Student: The target is the hydrogenase 2 maturation endopeptidase from Syntrophorhabdus: MQRTLSDMKDKTLVIGLGNPILADDAAGIWVAREIVNREGLLPNVDVVEACASGLDLLDLMEGYKSVIIADAIKTAETKIGAIYELTLEELGDISYSGNHQDLNLRTTIDLGHRLGYAMPEQIAIYGIGIVDNYTYSEKLSKEVKEAVQVLAARIIETLAENAGEHLKSVVNLSRLW

The starting minibinder is: MRISEAELQELFRPLLRERYREFRRGGKDPLFEAYKEENGFDPSGDPDEIFIRFFISLFDEVREALQ

Tutor: All structures and outcomes here are computed predictions, with no experiment to confirm them.

Student: What do the binder edits Phe12Tyr, Arg24Lys and Phe59Ile do?

Tutor: The design ranks far worse than the start, our reference, and has no reliable pose. Phe59, in the binder's third helix, lies against target Arg114 and Leu115, while Phe12 and Arg24 only graze the target. Losing that ring may matter most, but the edits come together.

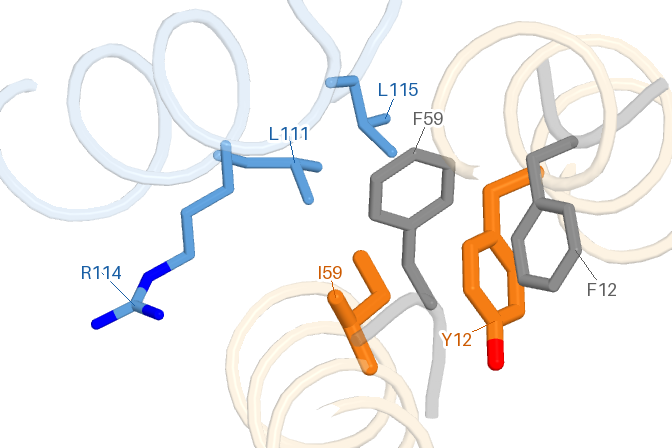
Phe59Ile and Phe12Tyr near target Leu111, Arg114 and Leu115, with old side chains gray, new ones orange and target residues blue. Dashes in these pictures mark polar contacts in a single prediction; a bond that most other predictions lack is treated as absent in the text.

Student: What about Arg13Ser with Ile56Trp?

Tutor: The modelled interaction gets much weaker, and placement is uncertain. Binder Arg13, in the first helix, hydrogen-bonds to the backbone of target Leu115 and Gly116 and touches Tyr117. Serine probably cannot reach, while tryptophan may crowd the spot where Ile56 meets target Asp110 and Leu111.

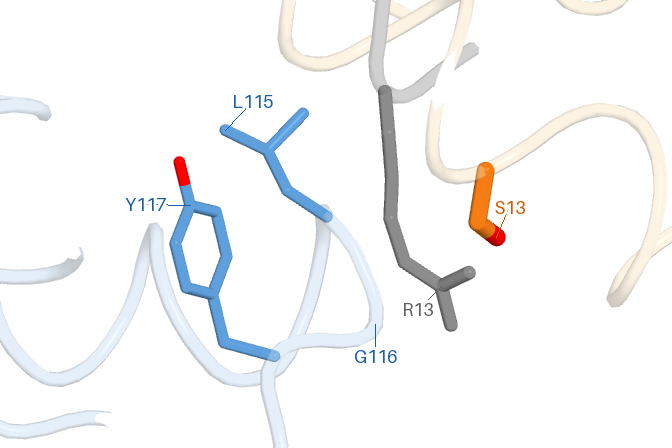
Arg13Ser beside target Leu115, Gly116 and Tyr117.

Student: And Gln9His, Arg13Trp and Phe59Gln?

Tutor: The calculation strongly disfavors them and finds no dependable pose. Binder Gln9 hydrogen-bonds to the backbone of target Arg114. Rigid rings may be unable to reproduce the backbone bonds of the flexible Gln9 and Arg13.

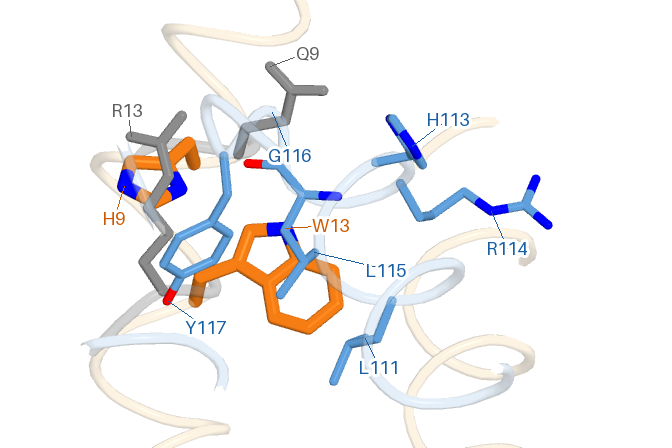
Arg13Trp and Gln9His overlaid on the earlier pose, near target Arg114, Leu115 and Tyr117.

Student: How does Arg13Val with Phe59Glu fare?

Tutor: It ranks far worse, without a convincing placement. Valine's side chain cannot hydrogen-bond. Glutamate might in principle pair with target Arg114, but it also brings charge beside the nonpolar Leu115.

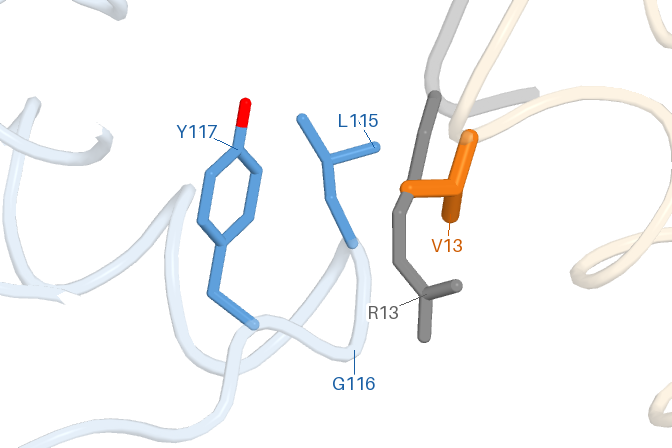
Arg13Val beside target Leu115, Gly116 and Tyr117.

Student: Suppose we take Arg13Tyr, Ser44Leu and Glu49Asp?

Tutor: The modelled interaction weakens sharply, leaving the pose unresolved. Besides replacing Arg13, this shortens binder Glu49, which rests against target Asn104 and Thr107, so lost reach could contribute. Ser44, in a binder loop, only brushes target Tyr96.

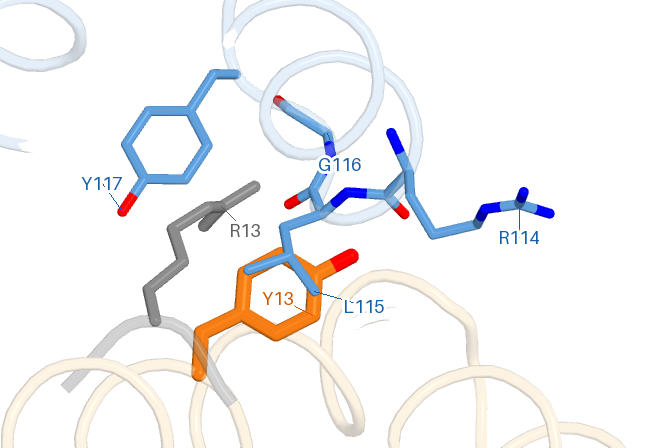
Arg13Tyr overlaid on the earlier pose, near target Leu115, Gly116 and Tyr117.

Student: What happens with Phe12Thr, Glu49Lys and Asp60Ile?

Tutor: They are heavily disfavored, and no trustworthy complex emerges. Isoleucine cannot keep binder Asp60's salt bridge to target Arg114, and lysine reverses the charge beside target Asn104 and Thr107. Either could be costly.

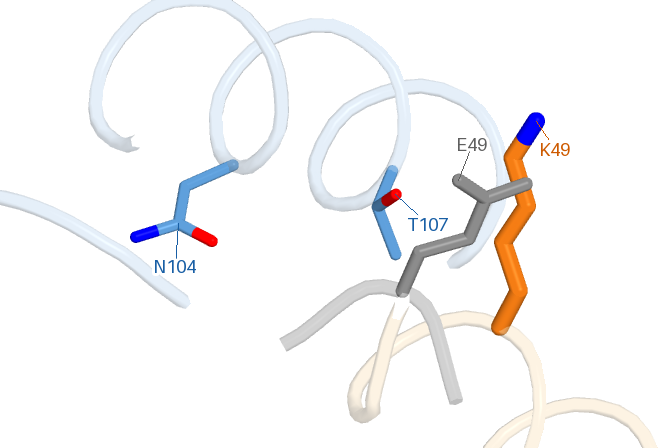
Glu49Lys beside target Asn104 and Thr107.

Student: And Tyr20Val, Arg53Gln and Phe59Asp?

Tutor: This design ranks far below the reference, with its position in doubt. It removes the rings covering target Leu55 and Leu115, plausibly sacrificing nonpolar contact at both. Binder Arg53 has only marginal contact with target Thr107.

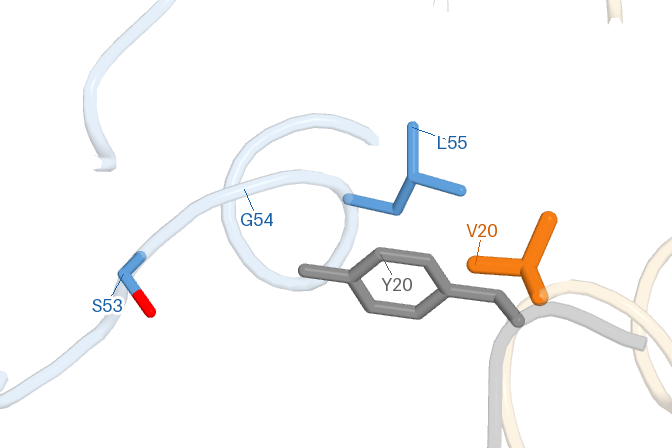
Tyr20Val overlaid on the earlier pose, near target Ser53, Gly54 and Leu55.

Student: What about Leu16Ala, Tyr20Phe and Ile56Tyr?

Tutor: The modelled interaction is far weaker, with no settled pose. Binder Leu16 touches target Leu55, Leu111 and Leu115, so alanine may leave a hollow there. Tyrosine, like tryptophan earlier, may be too bulky at binder position 56.

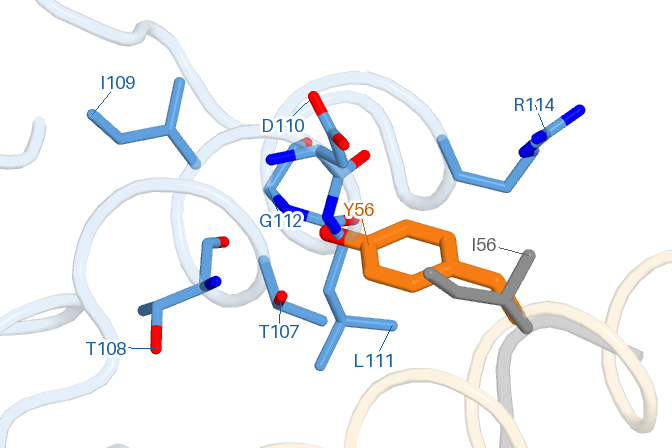
Ile56Tyr overlaid on the earlier pose, near target Asp110, Leu111 and Arg114.

Student: How do Tyr20Trp, Lys28Pro and Asp48Ile fare?

Tutor: The design ranks better and becomes the reference. Where Tyr20 lies against target Leu55, tryptophan's broader ring also covers Gly54 and Asp56 and hydrogen-bonds to the latter. Ile48 removes a negative charge near target Asp102 and touches Asn104. Either could help, while binder position 28, in a loop, makes no lasting contact before or after.

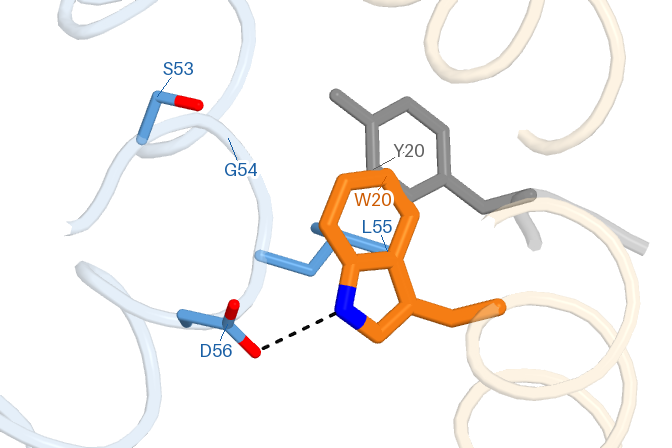
Tyr20Trp beside target Gly54, Leu55 and Asp56.

Student: From there, what do Arg13Tyr, Asp46Leu and Glu49Leu do?

Tutor: They rank far worse, and the pose becomes unreliable. In this reference, binder Asp46 and Glu49 both hydrogen-bond to target Asn104, and Glu49 also to Thr107. Leucines cannot supply those bonds, and Arg13 is replaced too.

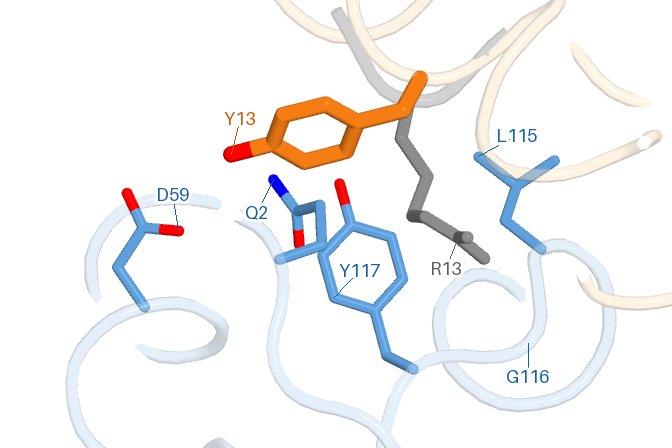
Arg13Tyr overlaid on the earlier pose, near target Gln2, Leu115 and Tyr117.

Student: And Gln9Phe, Trp20Ser and Glu49Ser?

Tutor: The calculation disfavors them by a wide margin and cannot place the binder with confidence. Phenylalanine cannot make Gln9's bond to the target backbone, and the small serines probably fall short of the surfaces Trp20 and Glu49 reach.

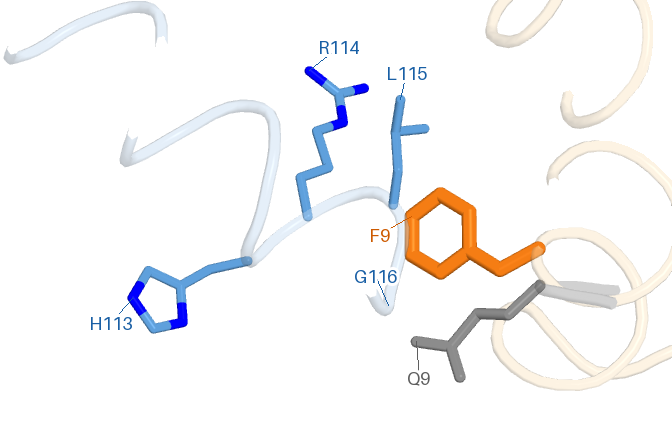
Gln9Phe beside target Arg114, Leu115 and Gly116.

Student: What about Glu10Ala with Phe55Leu?

Tutor: The modelled interaction gets stronger, making this the reference. Binder position 55 switches from target Leu115 to Leu111, while position 10 has no stable contact either way. Binder Arg13 trades its backbone bond for a salt bridge to target Glu62, and Gln9 and Trp20 extend their contacts, though Leu16 loses touch with target Leu55 and Leu111. The smaller leucine may let the helices settle differently.

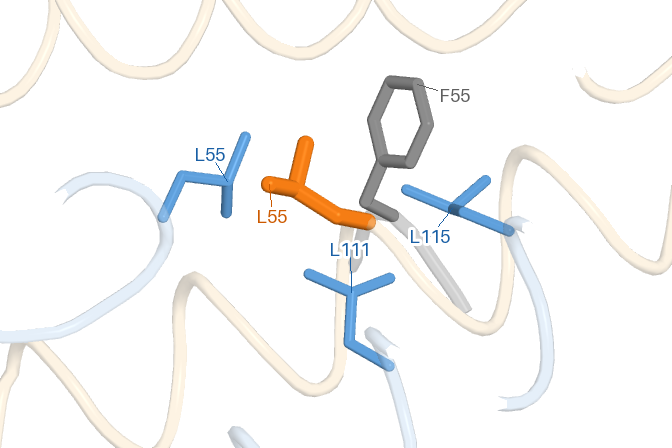
Phe55Leu among target Leu55, Leu111 and Leu115.

Student: How does Ile52Gln with Asp60Trp fare?

Tutor: It ranks much worse. Gln52 keeps isoleucine's contacts with target Thr107 and Leu111 and adds a hydrogen bond to Thr108. However, Trp60 gives up the salt bridge to target Arg114, and binder Phe59 loses that arginine too. Those losses, or a polar group beside Leu111, may outweigh the new bond.

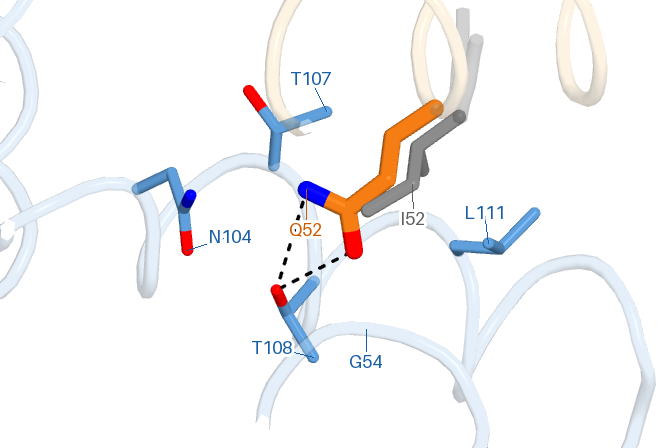
Ile52Gln beside target Thr107, Thr108 and Leu111.

Student: And Ala6Ser, Arg17Ala and Arg24Gln?

Tutor: The ranking is about unchanged, so the reference stays. Binder position 17 loses its salt bridge to target Asp59, while Gln24 gains a hydrogen bond to target Asp56 and position 6 loses a faint touch. The bridge may be dispensable, or its loss offset.

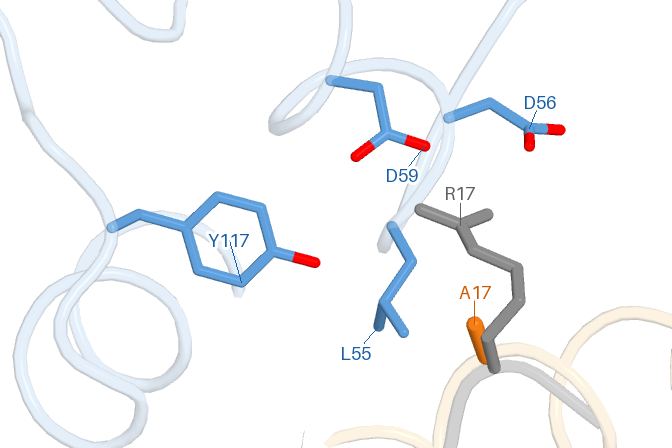
Arg17Ala near target Leu55, Asp56 and Asp59.

Student: What happens with Phe12Glu and Phe59Gly?

Tutor: The modelled interaction drops steeply, with no credible pose. Both rings near target Leu115 disappear, and glycine may also loosen the binder's third helix.

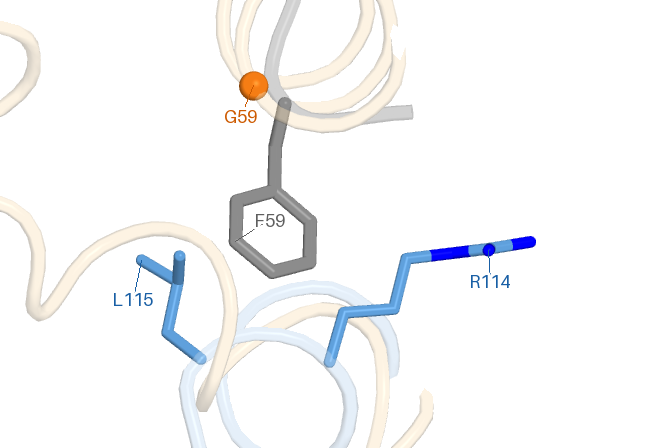
Phe59Gly overlaid on the earlier pose, near target Arg114 and Leu115.

Student: What about Arg24Pro, Asp46Glu and Ile52Met?

Tutor: They are strongly disfavored. Glu46 loses aspartate's hydrogen bond to target Asn104 and sits against the like-charged Asp102. Met52 exchanges target Thr107 for Gly54 and Thr108, and binder Ile48 leaves Asn104. Proline could also distort the binder's first helix, so the cause is unclear.

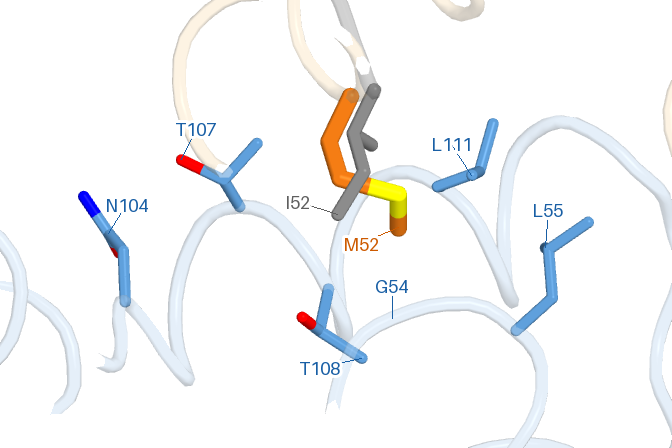
Ile52Met near target Gly54, Thr107, Thr108 and Leu111.

Student: And Leu16Phe, Arg17Lys and Gly27Val?

Tutor: This design ranks better and becomes the reference. Phe16 keeps target Leu115 and regains Leu111, while Lys17 preserves the salt bridge to target Asp59 and adds contact with its Leu55. Binder position 27, in a loop, still has no persistent contact. Fuller coverage of the target's leucines is a plausible explanation.

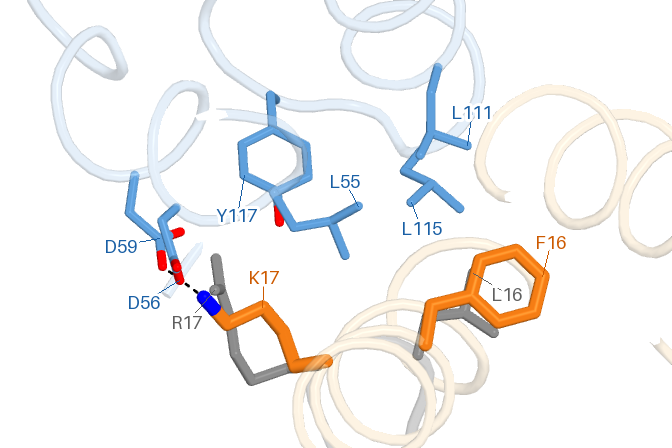
Arg17Lys and Leu16Phe near target Leu55, Asp59, Leu111 and Leu115.

Student: Which design is best overall?

Tutor: That last one, which ranks far better than the start and has a confidently predicted interface. It carries Glu10Ala, Leu16Phe, Arg17Lys, Tyr20Trp, Gly27Val, Lys28Pro, Asp48Ile and Phe55Leu: MRISEAELQALFRPLFKERWREFRRGVPDPLFEAYKEENGFDPSGDPIEIFIRFLISLFDEVREALQ

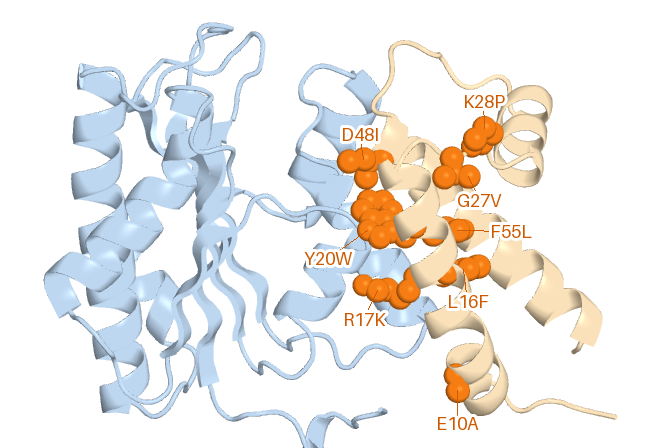
The final complex, with the target pale blue, the binder pale orange and side chains that differ from the start as orange spheres.

Student: So what does this target want from a binder?

Tutor: The predictions favor nonpolar cover for the target's helical Leu111 and Leu115, supplied by binder Phe16, Ile52, Leu55, Ile56 and Phe59. Beside that, they favor a broad, hydrogen-bonding ring, Trp20, over target Ser53 to Asp56, and uncharged Ile48 against target Asn104.

Around this core, they favor polar side chains of suitable reach: binder Gln9 to the backbone of target Arg114, Arg13 to Glu62, Asp46 to Asn104, Glu49 to Thr107 and Asp60 to Arg114. Binder Lys17 pairs with target Asp59, though that bridge seems less essential.

They disfavor designs that replace binder Arg13, Glu49 or Phe59, put large rings at position 56, shrink position 20, or bring negative charge against target Asp102. Since every design combines edits, each preference remains an inference.